Nanobody variants against the B5 domain of an Ehrlichia canis phenylalanine–tRNA ligase

The target was the B5 domain of the phenylalanine–tRNA ligase beta subunit from Ehrlichia canis, with the sequence: VDNIELNFFPDSVRSIGNVNISNEEIFDFLIKLGFIVDNNNEFLWRVTVPSWRSDIKHSSDIVEEVLRLYGYDKICE

The site spanned strand, helix and loop residues, mixing aromatic and polar side chains. The starting binder was a 118-residue nanobody: EVQLVESGGGLVQPGGSLTLSCAASGFSIKYYPLAWYRQAPGKKRELVAGILLDGTTDYMDSVKGRFTISRDNAKNSVYLQMNSLRAEDTAVYYCAALADSYDEKDYWGQGTLVTVSS

The predicted pose of the binder on its target:
């Protein structure tokens, strides 16, 4: 079974979350969560969802994951 | 049936302007991120500009300040205003509606040719 691949716009993290997260931070969070990220294009990434994350089905789900980790990172650091 | 149809391409001199239009039928664009791509002969297709559901726009570096993407949800259309055109902008331009979920596919137009030449 092939993993799900989604279009992802890193700008949507900043606009939806109203946060100053960098593309590098977004990338790092996604890698730590087990995503495969093709970021050759700076504003549209192709993101492969880990097979154990059946709850990730829309690009907005990825935005929410990044925002959740960003919030934890600010609290714990 | 889902269709995206581009128009507005043509021959223009360097420094000139064109407005590309893309009319959608069979679906509502208001639910999709939209983009313009271009492909010059012998080159890979490249993403030129994108516009998100909330109106956030982004552009490839070489067109920033010269091109403007916009959407009109009431007319079910997306536009690309191209100013200060250069020879390197010569390409077939495609509009696309980009899938936001795993069970959808991207939709593509047939393309419209833009030639920038003196």
């Amino acid at each position: 079974v092939d993993n799900i691949e989604l279009n992802f716009f890193p700008d949507s993290v900043r606009s939806i979350g109203n946060v100053n997260i960098s593309n590098e931070e977004i990338f790092d969070f996604l890698i730590k969560l087990g995503f495969i990220v093709d970021n050759n294009n700076e504003f549209l990434w192709r993101v492969t969802v880990p097979s154990w994350r059946s709850d990730i089905k829309h690009s907005s789900d990825i935005v929410e994951e990044v925002l959740r980790l960003y919030g934890y990172d600010k609290i714990c650091e | 049936e889902v269709q995206l149809v581009e128009s507005g391409g043509g021959l223009v001199q360097p420094g000139g302007s064109l407005t590309l239009s893309c009319a959608a039928s069979g679906f509502s664009i208001k639910y999709y991120p939209l983009a313009w791509y271009r492909q010059a002969p012998g080159k890979k297709r490249e993403l030129v500009a994108g516009i998100l559901l909330d109106g956030t726009t982004d552009y490839m570096d070489s067109v920033k300040g010269r091109f403007t993407i916009s959407r009109d949800n009431a007319k079910n259309s997306v536009y690309l205003q191209m100013n200060s055109l250069r020879a390197e902008d010569t390409a077939v331009y495609y509009c696309a509606a980009l899938a936001d979920s795993y069970d959808e596919k991207d939709y593509w137009g047939q393309g419209t040719l833009v030639t920038v030449s003196s």

All structures and binding outcomes were computed, not measured. Numbering was sequential along each chain, rather than by an antibody scheme.

Initially, binder Pro33, Leu52 and Leu98, one from each complementarity-determining region (CDR), surrounded target Phe9. CDR2 also met target Asp11, Ser12, Ser15 and Phe43, while CDR3 hydrogen-bonded to target Asn7, Lys57 and Ser59. Each variant was made from, and compared with, the best design so far.

Against the starting design, the variant with serine in place of Ala99 lost on predicted affinity. This CDR3 residue kept its backbone hydrogen bond to target Asn7, but the hydroxyl found no target partner. Binder Leu52 also lost contact with target Ser12.

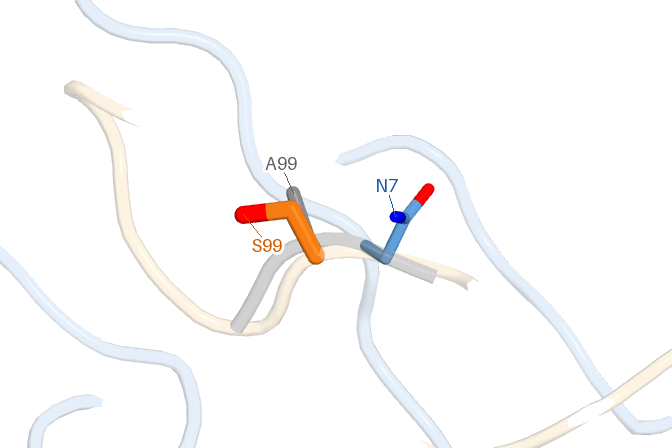
Serine (orange) in place of Ala99 (gray), with target Asn7 (blue). Here and below, any dashes link polar atoms that lie close in one sampled model; only those that persist from model to model count as bonds in the text.

Isoleucine in place of Pro33, with phenylalanine in place of Asp100, was a large loss for predicted binding. The proline had rested against target Phe9, and the aspartate had hydrogen-bonded to target Ser59. No reliable complex was obtained, and neither mutation could be blamed alone.

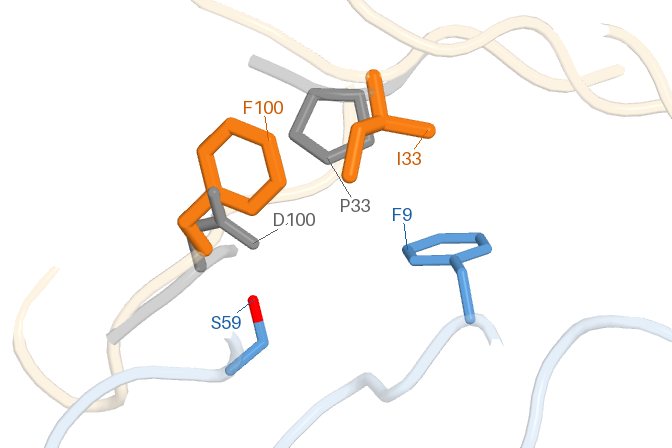
Isoleucine in place of Pro33 and phenylalanine in place of Asp100, with target Phe9 and Ser59.

With threonine in place of Asp100, the nanobody was expected to bind better. The backbone hydrogen bond with target Ser59 remained, while the side chain exchanged its bond to that serine for packing and hydrogen bonding with target His58. A neutral residue may have suited this spot better than a carboxylate, which is costly to remove from water. The mutation was carried forward.

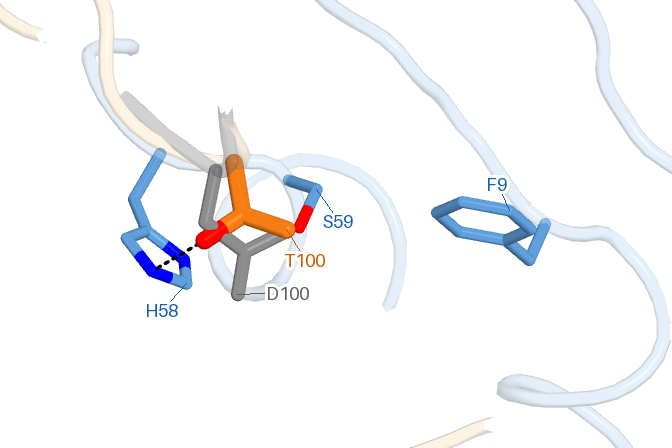
Threonine in place of Asp100, with target Phe9, His58 and Ser59.

Relative to the best design so far, phenylalanine in place of Ser101 seemed to strongly disfavor complex formation in the model. The serine had only grazed target Leu6, Lys57 and His58, yet the variant could not be placed reliably. A large ring may have crowded the target or distorted CDR3.

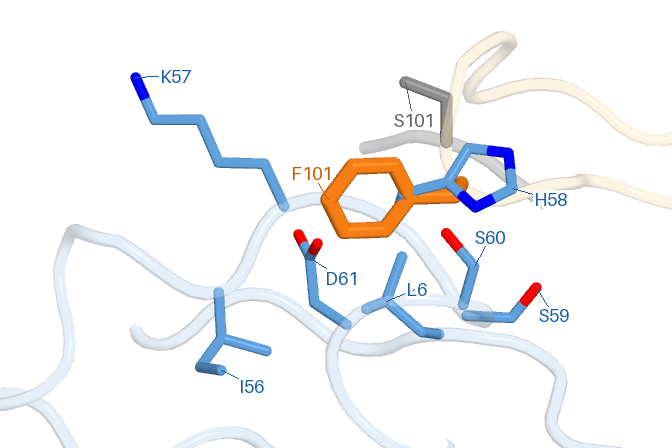
Phenylalanine in place of Ser101, laid onto the earlier design's pose, with target residues including Leu6, Lys57 and His58.

Given methionine in place of Gly50, the nanobody was predicted to bind more readily. This CDR2 glycine had scarcely reached target Phe43, whereas methionine packed against both target Phe9 and Phe43. Its flexible, nonpolar chain probably filled space beside the rings. Binder Leu98 also gained contact with target Leu44, and the mutation was kept.

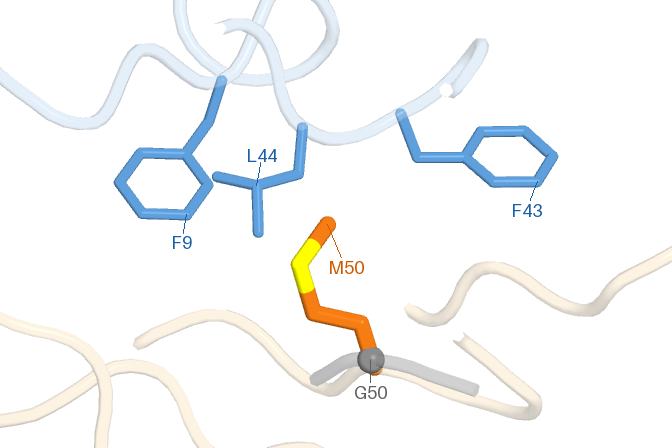
Methionine in place of Gly50, with target Phe9, Phe43 and Leu44.

Against the best design so far, the variant with glutamine in place of Thr100 tied on predicted affinity. Both residues packed against target Ser59 and made backbone hydrogen bonds with it. Glutamine also touched target His58, without evident benefit, so threonine stayed.

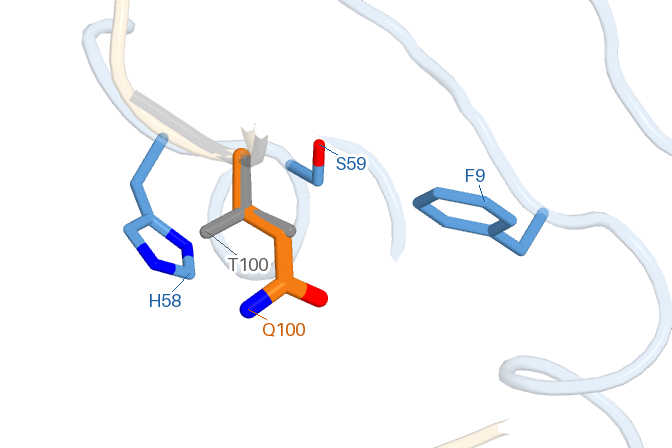
Glutamine in place of Thr100, with target Phe9, His58 and Ser59.

Histidine in place of Ala99 was a loss for computed binding. It retained the backbone bond to target Asn7, added hydrogen bonds to that residue and the target Glu5 backbone, and touched target Leu6. Binder Asp106 also gained a salt bridge with target Arg46. These added contacts did not explain the loss.

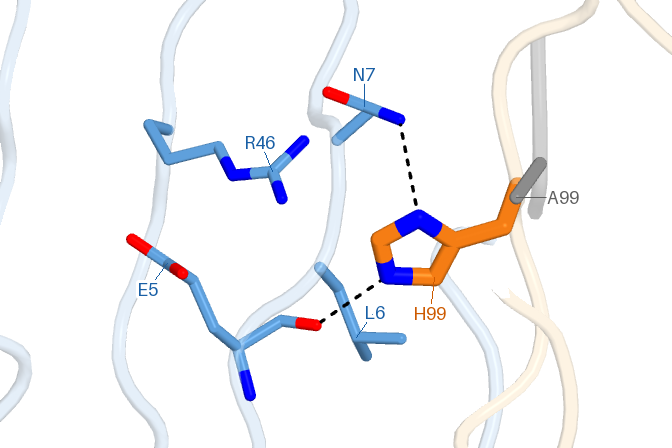
Histidine in place of Ala99, with target Glu5, Leu6, Asn7 and Arg46.

With isoleucine in place of Pro33 and glutamine in place of Ser101, the nanobody was expected to bind far worse. Larger side chains replaced the proline against target Phe9 and the serine near target Leu6, Lys57 and His58. No dependable binding geometry emerged, and either mutation could have been responsible.

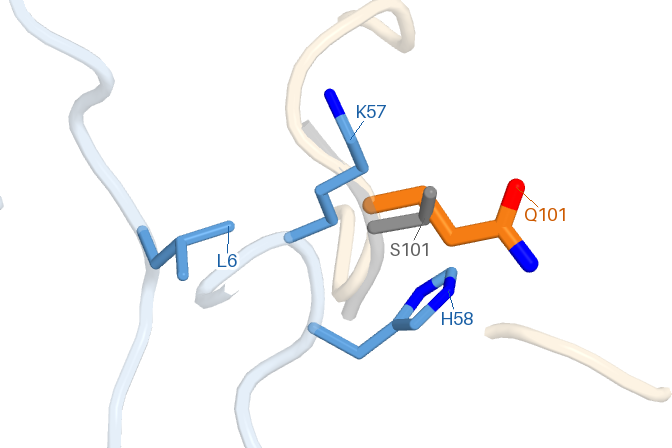
Glutamine in place of Ser101, with target Leu6, Lys57 and His58.

Relative to the best design so far, tryptophan in place of Pro33 strongly disfavored modelled complex formation. It reached beyond target Phe9 to Asn7, Phe8, Leu44 and Ser59. However, binder Asp54, Thr56 and Leu98 lost their respective contacts with target Ser15, Asp11 and Phe9, suggesting that the bulky ring displaced the surrounding interface.

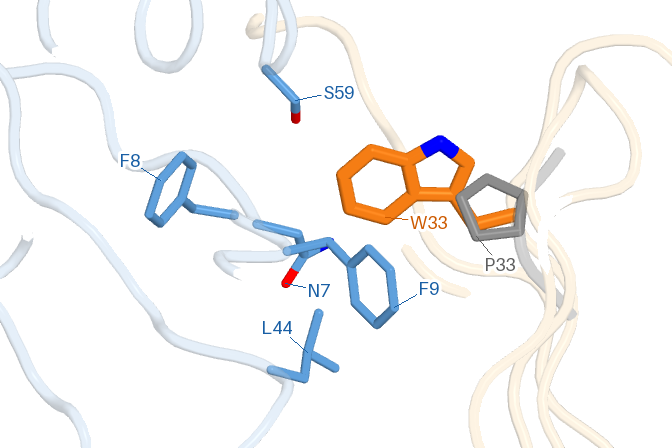
Tryptophan in place of Pro33, with target Asn7, Phe8, Phe9, Leu44 and Ser59.

Carrying asparagine in place of Leu52, the nanobody was predicted to bind less readily. Packing against target Phe9 gave way to a hydrogen bond with target Ser12, and binder Thr56 lost contact with target Asp11. The polar bond apparently did not repay the lost hydrophobic cover.

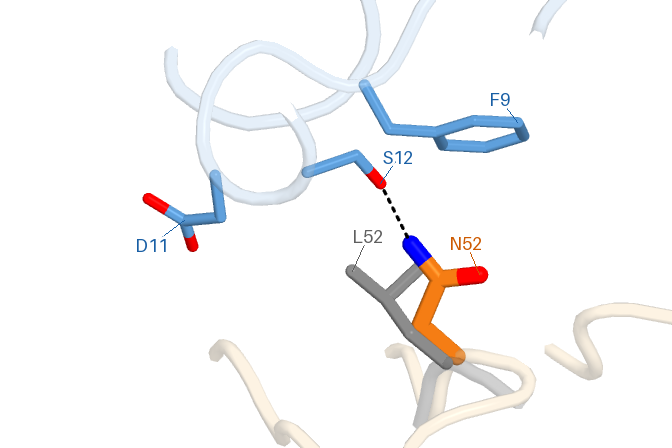
Asparagine in place of Leu52, with target Phe9, Asp11 and Ser12.

Against the best design so far, the variant with tyrosine in place of Asp58 lost on predicted affinity. It removed a negative charge close to target Asp11 and still touched target Phe43, but binder framework residue Leu47 parted from target Asn41. The ring's bulk may have outweighed any relief of repulsion.

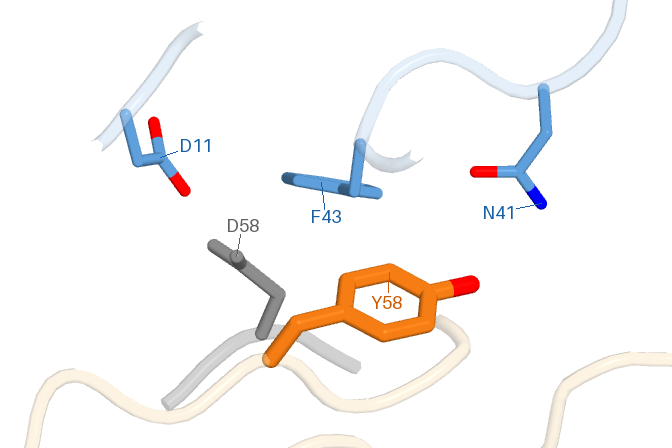
Tyrosine in place of Asp58, with target Asp11, Asn41 and Phe43.

Serine in place of Asp58, with leucine in place of Thr100, was a gain for predicted binding. Serine hydrogen-bonded to target Asp11, where like charges had faced each other, and stayed against target Phe43. Leucine kept a backbone bond and packing with target Ser59 while also covering target Phe9 and His58. Their contributions could not be separated, and both were carried forward.

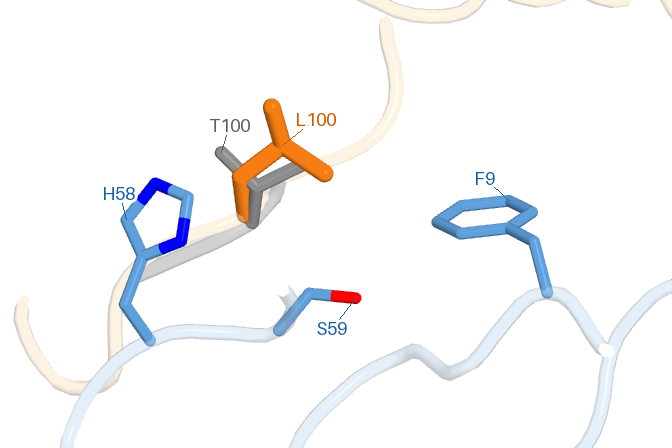
Leucine in place of Thr100, with target Phe9, His58 and Ser59.

With tyrosine in place of Ser58, the nanobody was expected to bind worse. Contact with target Phe43 persisted, but target Asp11 lost both the serine's hydrogen bond and its packing with binder Thr56. A hydroxyl on a short side chain seemed to fit better here.

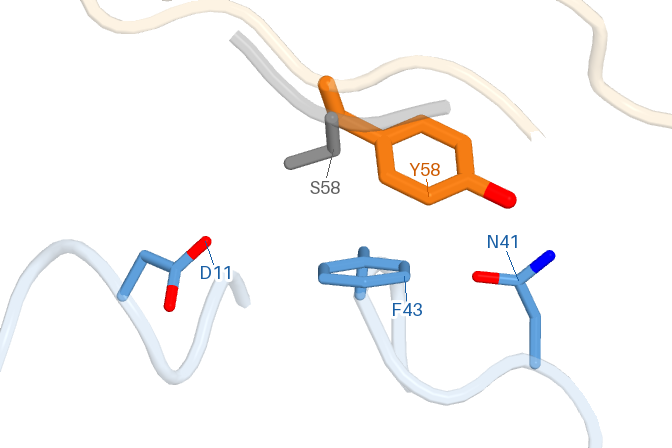
Tyrosine in place of Ser58, with target Asp11, Asn41 and Phe43.

Relative to the best design so far, tyrosine in place of Ser58 with isoleucine in place of Tyr102 strongly disfavored modelled complex formation. This time binder Tyr58 did hydrogen-bond to target Asp11, and isoleucine preserved the contacts with target Ile4 and Lys57 while adding Leu6. Yet binder Asp54, Thr56 and Leu100 lost contacts with target Ser15, Asp11 and Ser59, respectively. The pair may have shifted the wider interface.

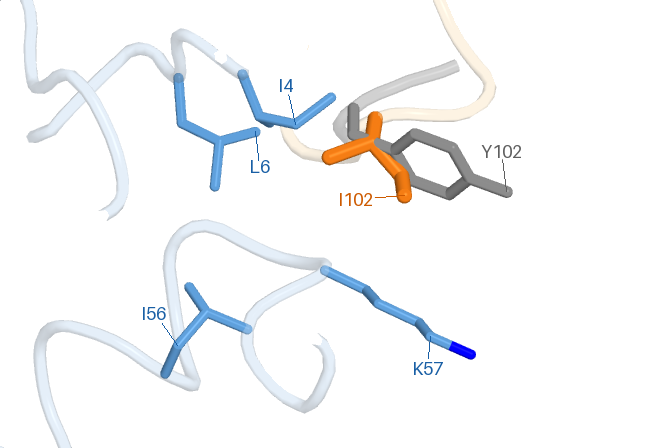
Isoleucine in place of Tyr102, with target Ile4, Leu6, Ile56 and Lys57.

Given tyrosine in place of Pro33 and aspartate in place of Ser101, the nanobody was predicted to bind far less readily. A large ring replaced the proline beside target Phe9, and a charge entered where serine had brushed target Leu6, Lys57 and His58. The complex was too uncertain to show which mattered.

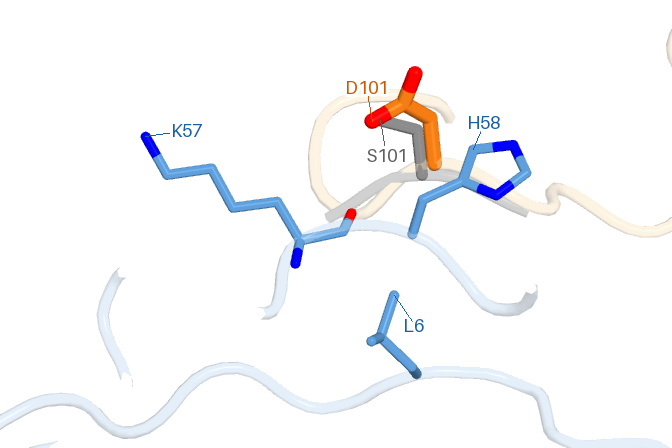
Aspartate in place of Ser101, with target Leu6, Lys57 and His58.

Against the best design so far, the variant with glycine in place of Ala99 and glutamate in place of Leu100 lost heavily on predicted affinity. Backbone bonds to target Asn7 and Ser59 survived, and glutamate still touched target Phe9 and His58, trading packing with Ser59 for a hydrogen bond. The contacts thus explained little, although a looser loop or a partly buried charge could have contributed.

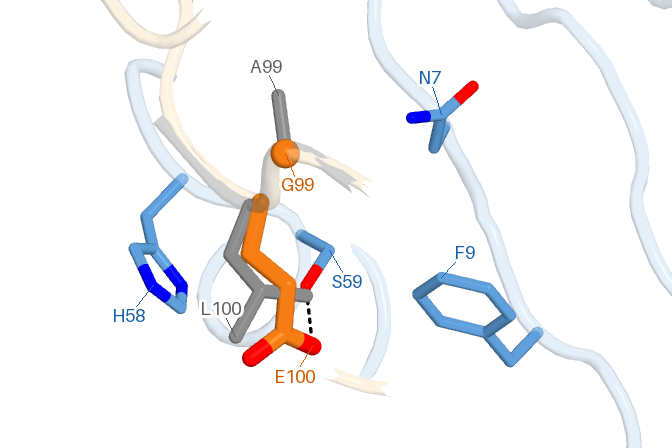
Glycine in place of Ala99 and glutamate in place of Leu100, with target Asn7, Phe9, His58 and Ser59.

The best design overall had methionine in place of Gly50, serine in place of Asp58 and leucine in place of Asp100. Its interface was modelled with confidence, and its predicted binding was far better than that of the start. Its sequence was: EVQLVESGGGLVQPGGSLTLSCAASGFSIKYYPLAWYRQAPGKKRELVAMILLDGTTSYMDSVKGRFTISRDNAKNSVYLQMNSLRAEDTAVYYCAALALSYDEKDYWGQGTLVTVSS

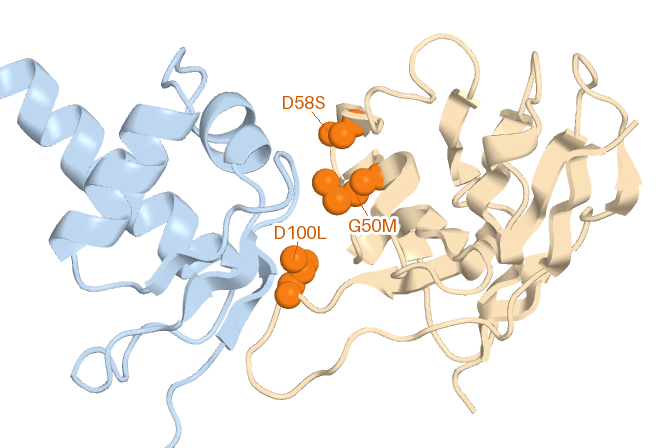
The final complex, with the target pale blue, the binder pale orange and the side chains differing from the start as orange spheres.

Taken together, the predictions favored nonpolar cover for target Phe9 from binder Pro33, Met50, Leu52, Leu98 and Leu100, with Met50 also reaching target Phe43. They favored an uncharged residue at binder position 100 and, less certainly, a small hydrogen-bond donor at binder position 58, facing target Asp11. The preferred interface retained the bond from binder Asp54 to target Ser15, the packing of binder Tyr102 against target Ile4 and Lys57, and the CDR3 backbone bonds to target Asn7, Lys57 and Ser59. In the binder, the predictions favored keeping Ala99 and avoiding bulky rings at positions 33, 58 and 101, a polar replacement for Leu52, and probably negative charge at position 100.